A proline sits in a loop of the target, a helix-turn-helix transcriptional regulator from Sporosarcina, amid a patch of leucine, methionine and phenylalanine side chains. An 80-residue helical minibinder was modelled against this patch.

Target sequence: MAATTNFIRLVGEHLRMIRELKGINQEELAENAGIARARISEIENGKGNATLGTLAKVMEALEIAPMEIFNFQNLSNTTDITDKKLLIEIHRARLMERELSEIQYVIDNTETVLKLMDKKTGYGKK

Starting binder: SKSIDEQELEYAAELFGFFVSLYREDGGDDPAAERFLKEAAQELIDKFAHNPELVKKAEELIEELLENDDYEEVLEEFFN

Predicted complex (target, then binder):
Amino acid sequence: MAATTNFIRLVGEHLRMIRELKGINQEELAENAGIARARISEIENGKGNATLGTLAKVMEALEIAPMEIFNFQNLSNTTDITDKKLLIEIHRARLMERELSEIQYVIDNTETVLKLMDKKTGYGKK
Amino acid sequence: SKSIDEQELEYAAELFGFFVSLYREDGGDDPAAERFLKEAAQELIDKFAHNPELVKKAEELIEELLENDDYEEVLEEFFN
Repeated sequence: MAATTNFIRLVGEHLRMIRELKGINQEELAENAGIARARISEIENGKGNATLGTLAKVMEALEIAPMEIFNFQNLSNTTDITDKKLLIEIHRARLMERELSEIQYVIDNTETVLKLMDKKTGYGKK
Repeated sequence: SKSIDEQELEYAAELFGFFVSLYREDGGDDPAAERFLKEAAQELIDKFAHNPELVKKAEELIEELLENDDYEEVLEEFFN
């Protein structure tokens, strides 16, 4: 239940960005996919009533393979994203594309910053 | 303990399980959805093609996900 909710929002946001990058609006996508525009809007906004068949038609019209929707590292602009879970998932996806040595470097620097923040505020997960 | 490849397999399987859950909510008799799932499964297997042991794990996991209602339980049992 909770895991399904997490992906619905991420998938919807990613589809919207792909559609916008391809320069087509919701009406054009709906026509190309053979579904109602309202269904496009529901999918992009993370509404839970989308069917897999509808999602498949949208993704086919956008010419993306099924697992490509989860390539969140391709999201090009995150400055308007305020959802903590979405930002973390995008960051995770970007790191998964990196070499282990690069990931280790990021982890080390992140831990250093977090330790400094914990000391400064007295906050910690000890 | 889990390698990066195993962590990635577990995540890919969770994503596939998400697709399966959507398929089941809709009654599961849609040719477009069935074609989509086949493509997703093949992509998952192809991702690990250079590691035959992971390919075998992926194939078993896909089958279990398709057969069971609770993909989170399948993943927990498979990886724990």

All structures and binding effects here were computed, and none should be taken as an experimental result.

## Variant 1: L15I, E39L

In the binder's first helix, Leu15 lay against target Phe7, Met67 and Phe70; in its second, Glu39 met target Pro66. The variant was expected to be an equally strong binder and was set aside. Both replacements kept those partners, suggesting some tolerance, although binder Phe19 and Ala40 slipped off target Met67.

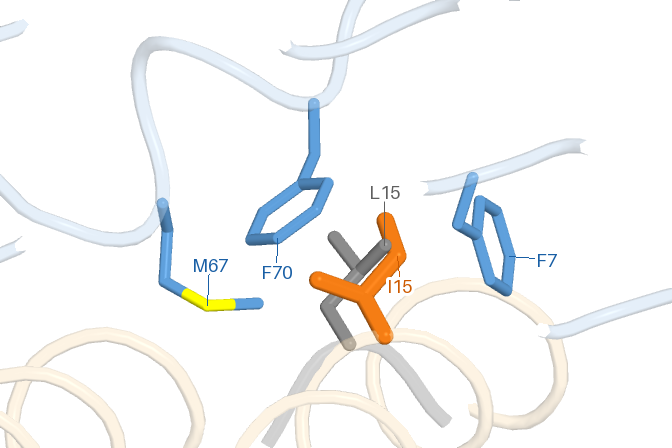
L15I beside target Phe7, Met67 and Phe70, with the old side chain gray, the new one orange and target residues blue. Each close-up shows one of several predicted models, with close polar atoms joined by dashes; the text counts only contacts that most of the models share.

## Variant 2: F19G, A40V

Binder Phe19 contacted target Leu52, Pro66, Met67 and Phe70, while Ala40 rested on that proline and methionine. The prediction was a far weaker binder, with no reliable placement. Glycine probably left a hydrophobic cavity, and valine may have crowded a tight spot.

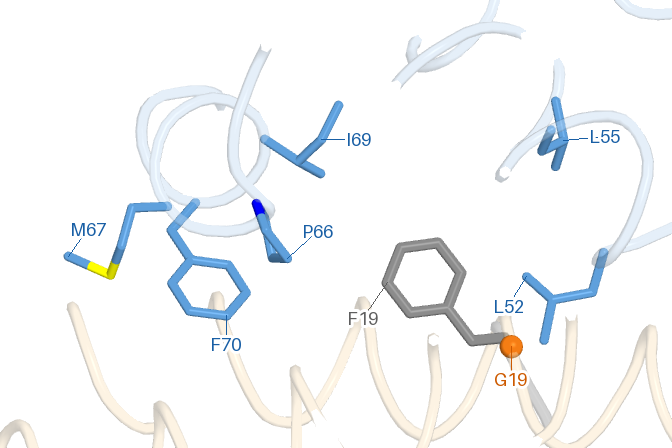
F19G near target Leu52, Pro66, Met67 and Phe70.

## Variant 3: A12F, F36I

Binder Ala12 grazed target Met67, and Phe36, in the second helix, covered target Leu52, Ala56, Met59 and Pro66. A much weaker binder was expected. Phe12 gained a hold on the methionine, but Ile36 lost target Leu52 and Met59, perhaps lacking the ring's reach.

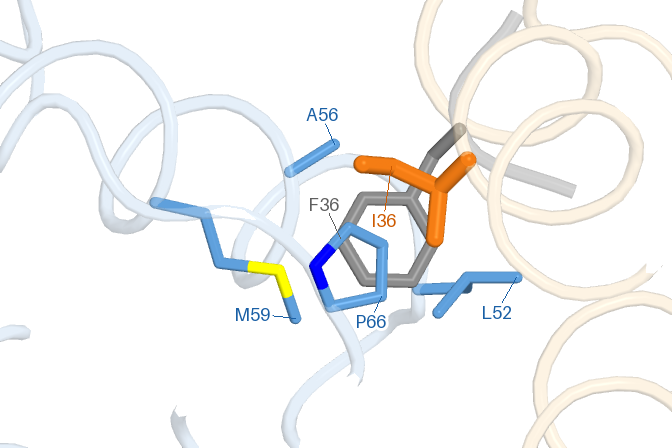
F36I with target Leu52, Ala56, Met59 and Pro66.

## Variant 4: L22I, A40S

Binder Leu22 touched target Leu52, and Ala40 sat against target Pro66 and Met67. This pair was expected to give a weaker binder. Ile22 added target Thr51, but Ser40 only brushed its partners; a hydroxyl may suit that nonpolar spot poorly.

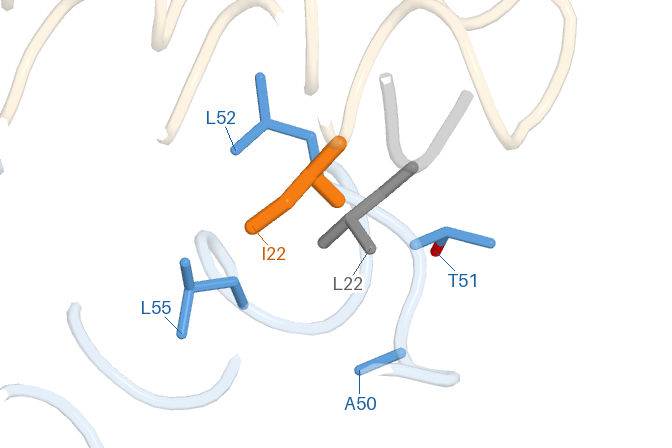
L22I near target Thr51 and Leu52.

## Variant 5: R35G, E43D

Binder Arg35 formed a salt bridge with target Glu60. Binder Glu43 lay along target Ala65, Pro66 and Met67, hydrogen-bonding to the methionine's backbone. The expectation was a weaker binder. The bridge vanished, and the shorter Asp43 touched the methionine without bonding to it. Either loss could have mattered, as could glycine's tendency to loosen helices.

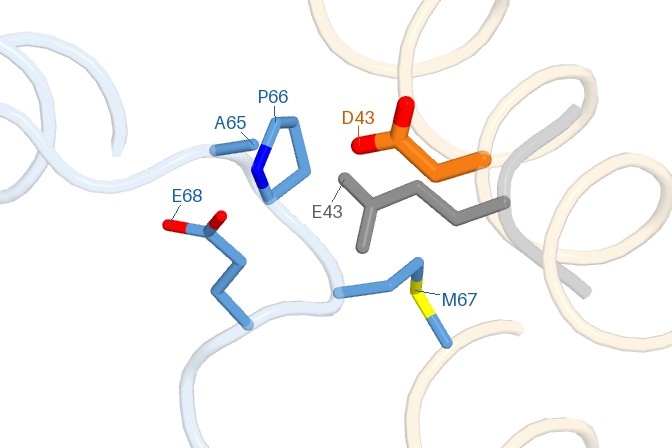
E43D beside target Ala65, Pro66 and Met67.

## Variant 6: F19L, D30N

Binder Phe19 occupied the patch between target Leu52 and Phe70, while Asp30, in a loop, skimmed target Gly53. The variant was expected to be a far weaker binder. It found no dependable pose. Leucine may have been too small for the patch, though the loop swap could also have contributed.

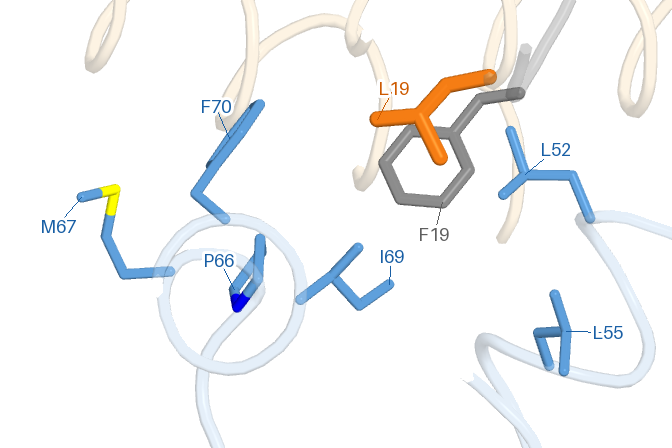
F19L among target Leu52, Pro66, Met67 and Phe70.

## Variant 7: F19W, Y23W

Binder Phe19 and Tyr23, a helical turn apart, both touched target Leu52, with the phenylalanine also meeting Pro66, Met67 and Phe70. Expected to be a stronger binder, this became the best design so far. Trp19 lay against target Val11, Leu52 and Met59 and hydrogen-bonded to the Pro66 backbone, while Trp23 made only glancing contact. The likelier contributor was Trp19, whose indole offers both a broad face and an NH donor.

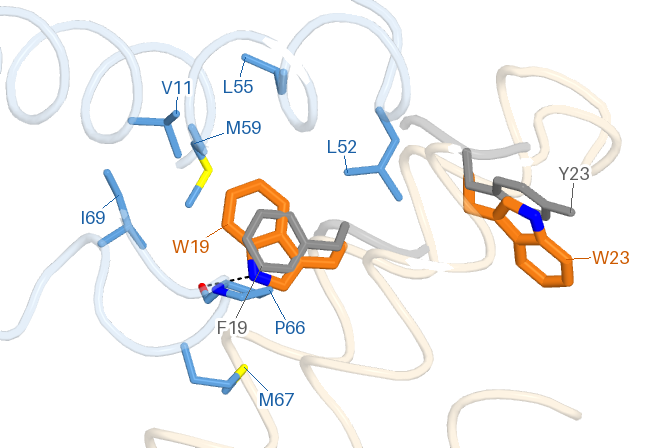
F19W and Y23W with target Val11, Leu52, Met59 and Pro66.

## Variant 8: E39R, Y71W

Binder Glu39 leaned on target Pro66, and Tyr71, in the fourth helix, now just grazed target Ala3, Thr4 and Phe7. The variant was expected to be neither a stronger nor a weaker binder and was not kept. Trp71 had no lasting contact. Arg39 still met the proline, suggesting that the side chain's carbon stem mattered more than its charge.

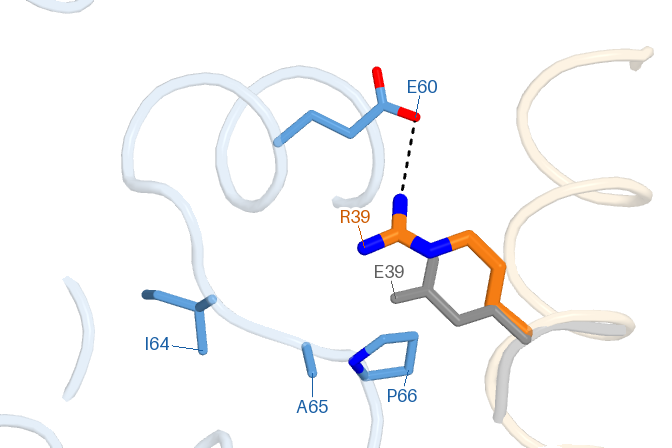
E39R near target Glu60 and Pro66.

## Variant 9: K2L, A32I

Binder Lys2 had no stable target contact, and Ala32, in the second helix, lightly touched target Gly53 and Ala56. A stronger binder was expected, and both swaps were carried forward. Leu2 stayed clear of the target, while Ile32 also brushed target Lys57. Extra nonpolar surface may have helped, but such faint contacts explain little.

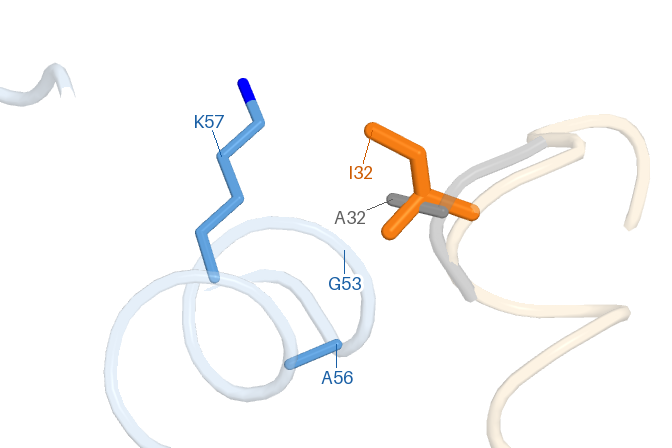
A32I beside target Gly53, Ala56 and Lys57.

## Variant 10: F36L, E72K

Binder Phe36 spanned target Leu52, Ala56, Met59 and Pro66, and Glu72 touched target Ala3. Together the swaps were expected to make a much weaker binder. Lys72 lost its partner, and Leu36, like isoleucine earlier, missed target Met59. Aliphatic side chains seemed to underfill this site.

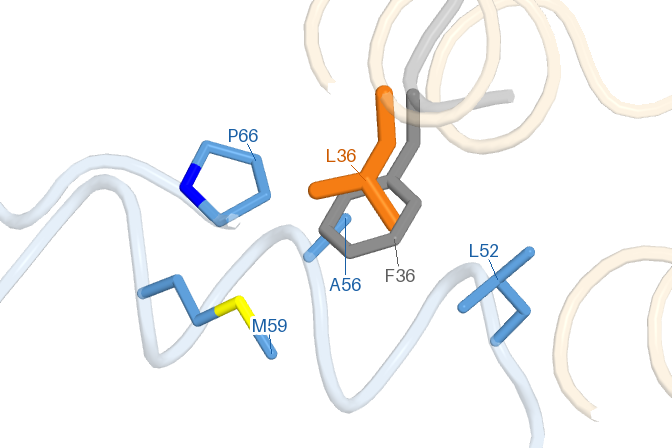
F36L with target Leu52, Ala56, Met59 and Pro66.

## Variant 11: I32M, F36Y

Binder Ile32 skimmed target Gly53, Ala56 and Lys57, next to Phe36 on its patch around target Met59. The result was expected to be a far weaker binder. Met32 settled on target Ala56, Lys57 and Glu60, and Tyr36 kept all the phenylalanine's partners, so the contacts did not explain the drop. Burying a hydroxyl was one possible cost.

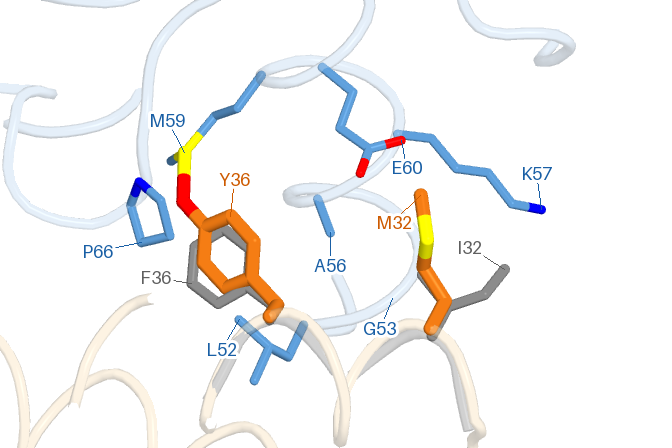
F36Y and I32M near target Ala56, Lys57, Met59 and Glu60.

## Variant 12: D26Y, E43K

Binder Asp26 touched target Thr51 and hydrogen-bonded to the Leu52 backbone. Binder Glu43 bonded to the backbone of target Met67, close to the similarly charged Glu68. A far weaker binder was expected, and no trustworthy pose emerged. Lysine might have complemented the target's glutamate, but the swaps removed both carboxylates, probably costing both backbone bonds.

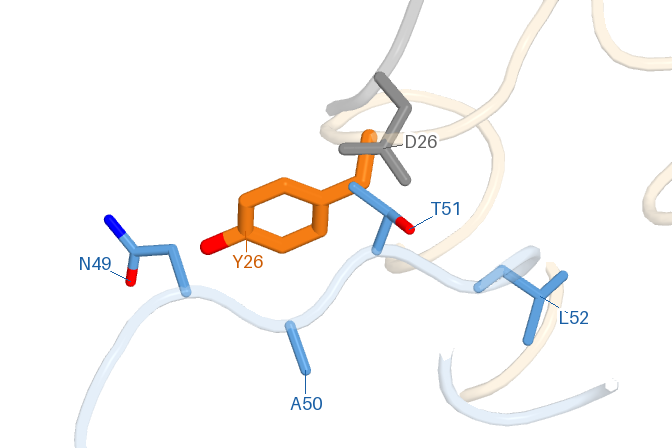
D26Y, laid onto the earlier design's pose, near target Thr51 and Leu52.

## Variant 13: D30N, A33V

Binder Asp30 was barely in reach of target Gly53, and Ala33 sat against target Leu52. This variant was expected to be a much weaker binder. Its placement was uncertain. Branched valine may not have fitted, but D30N had now appeared in two such outcomes and remained a suspect.

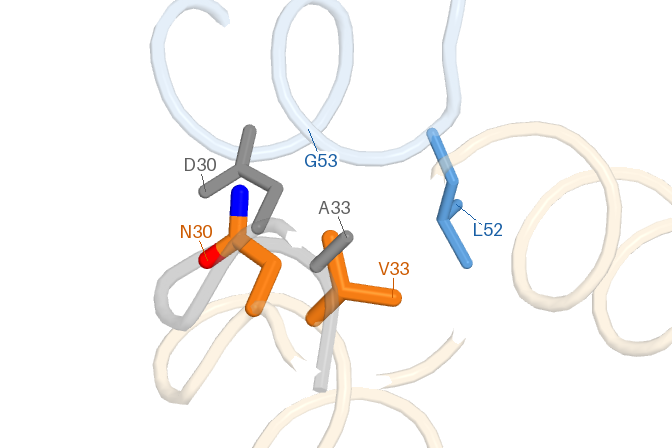
A33V and D30N beside target Leu52 and Gly53.

## Variant 14: R35F, L44G

In the binder's second helix, Arg35 now only grazed target Glu60, as Leu44 did target Met67. The expectation was a far weaker binder, without a credible pose. Those light contacts hardly accounted for it; glycine may instead have destabilized the binder's own fold.

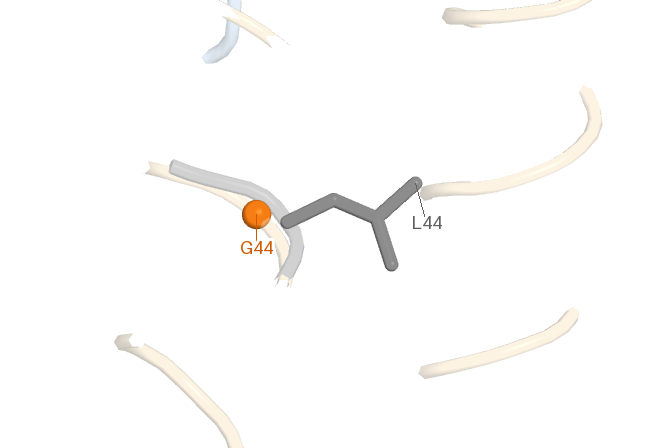
L44G, laid onto the earlier design's pose, with no target residue close enough to draw.

## Variant 15: F18L, W23Y

Binder Phe18 lay on target Thr4, Phe7 and Ile8, while Trp23 brushed target Leu52. The variant was expected to be a stronger binder and became the best design so far. Leu18 kept only target Phe7, and the restored Tyr23 regained its hold on Leu52. Binder Trp19 added target Phe7 and Ile69, and binder Leu22 reached target Ile8. The smaller leucine may have let its neighbours settle closer.

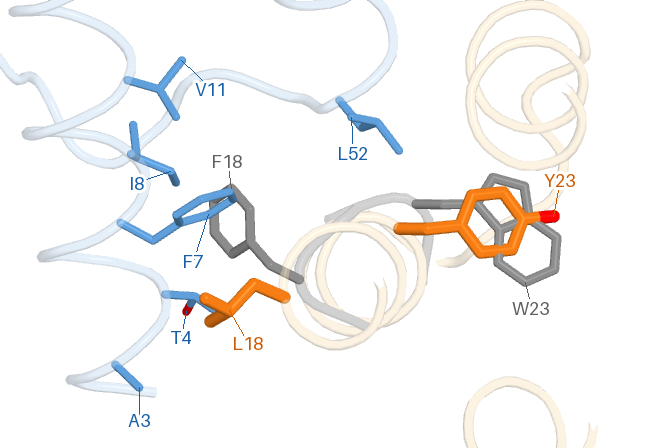
F18L and W23Y with target Thr4, Phe7, Ile8 and Leu52.

## Variant 16: W19Y, E25A

Binder Trp19 nestled among target Phe7, Val11, Leu52, Met59 and Ile69, bonding to the Pro66 backbone; Glu25 hydrogen-bonded to target Thr4. A much weaker binder was expected. The pose shifted, Ala25 lost contact, and binder Asp26 lost its backbone bond. Tyr19 still bonded to the proline but left target Phe7, Val11, Met59 and Ile69, suggesting that the bond could not substitute for the indole's fit.

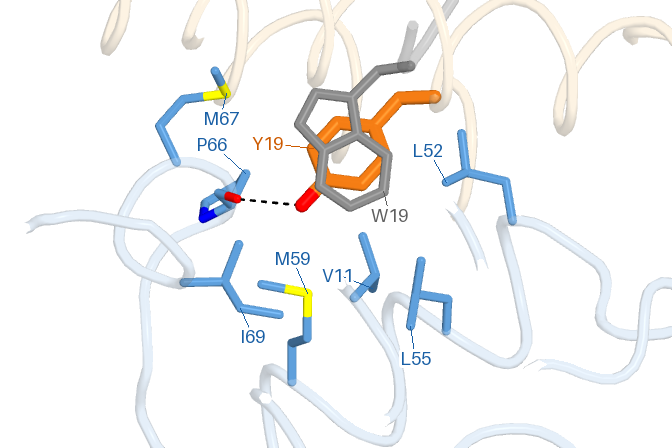
W19Y among target Val11, Leu52, Met59, Pro66 and Ile69.

## Variant 17: D26N, Y71E

Binder Asp26 met target Thr51 and the Leu52 backbone, while Tyr71 scarcely touched target Ala3. The pair was expected to yield a weaker binder. Glu71 made no steady contact, and Asn26 preserved the aspartate's interactions, leaving the cause unclear. A neutral amide may accept the backbone hydrogen bond less strongly.

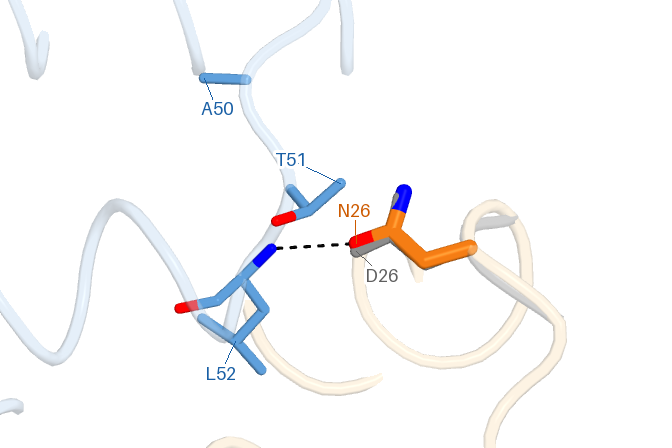
D26N near target Thr51 and Leu52, with the old binder laid onto the new pose.

## Variant 18: E25S, A33S

Binder Glu25 bonded to target Thr4, and Ala33 rested on target Leu52. Expected to be a comparable binder, the variant was not adopted. Ser25 lost the threonine, while Ser33 kept the leucine and bonded to the backbone of target Gly53. The effects may have cancelled, or both may have been small.

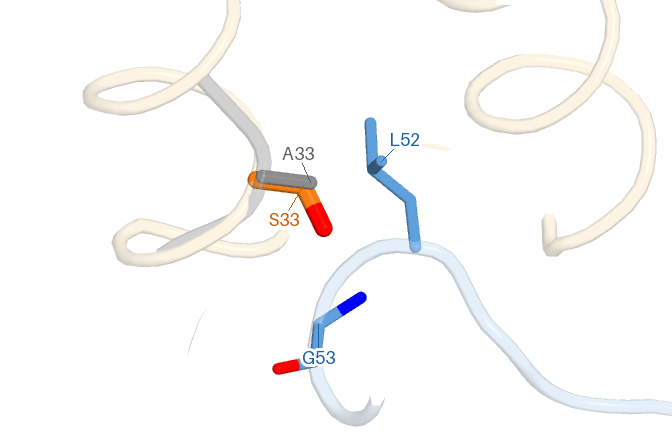
A33S beside target Leu52 and Gly53.

## Variant 19: D26Y, A40M

Binder Asp26 held the backbone of target Leu52, and Ala40 fitted against target Pro66 and Met67. The variant was expected to be a far weaker binder. It had no reliable placement, plausibly because both swaps put bulky side chains into close quarters.

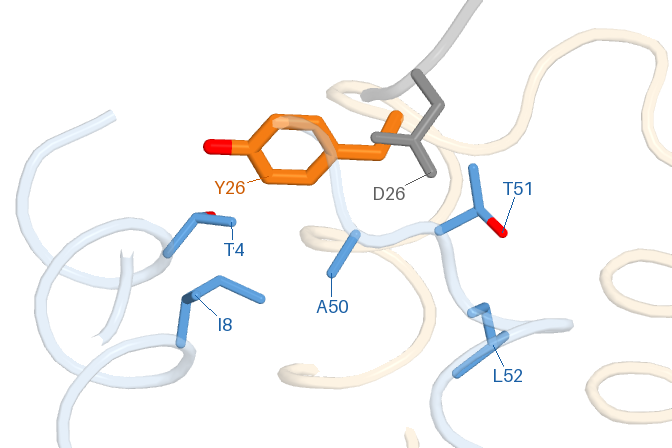
D26Y near target Thr51 and Leu52.

## The resulting design

Variant 15 was the best overall, carrying K2L, F18L, F19W and A32I. It was expected to be a far stronger binder than the start, and its interface was predicted with confidence.

Final binder: SLSIDEQELEYAAELFGLWVSLYREDGGDDPIAERFLKEAAQELIDKFAHNPELVKKAEELIEELLENDDYEEVLEEFFN

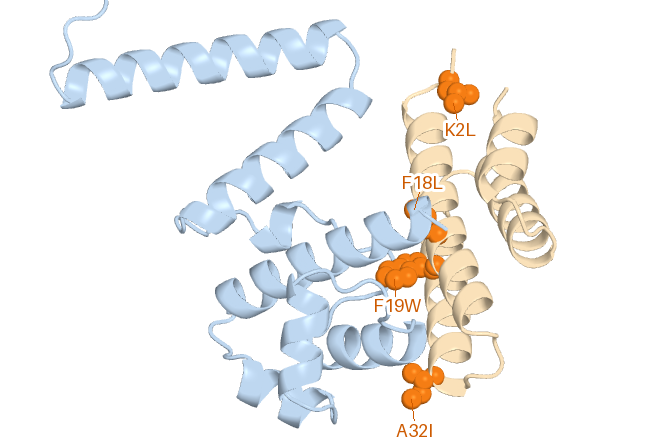
The final complex, with the target pale blue, the binder pale orange and side chains that differ from the start as orange spheres.

## What this target wants

Because swaps came in pairs, preferences at single positions remain inferences. The predictions favored two aromatic anchors on the binder: Trp19, filling the hydrophobic patch and bonding to the backbone of target Pro66, and Phe36, spanning target Leu52 to Pro66. Around them, they favored nonpolar binder residues at 15, 18, 22, 32 and 37, with tyrosine at 23.

At the edges, they favored binder Asp26 and Glu43 as acceptors for the target backbone, with Arg35 facing target Glu60. Binder position 33 suited a small alanine or serine, position 40 suited alanine, and position 39 tolerated varied chemistry.

The predictions argued against shrinking either anchor or replacing it with tyrosine, adding bulk at binder positions 26, 33 or 40, putting glycine into the interface helices, and swapping binder Asp30 for asparagine.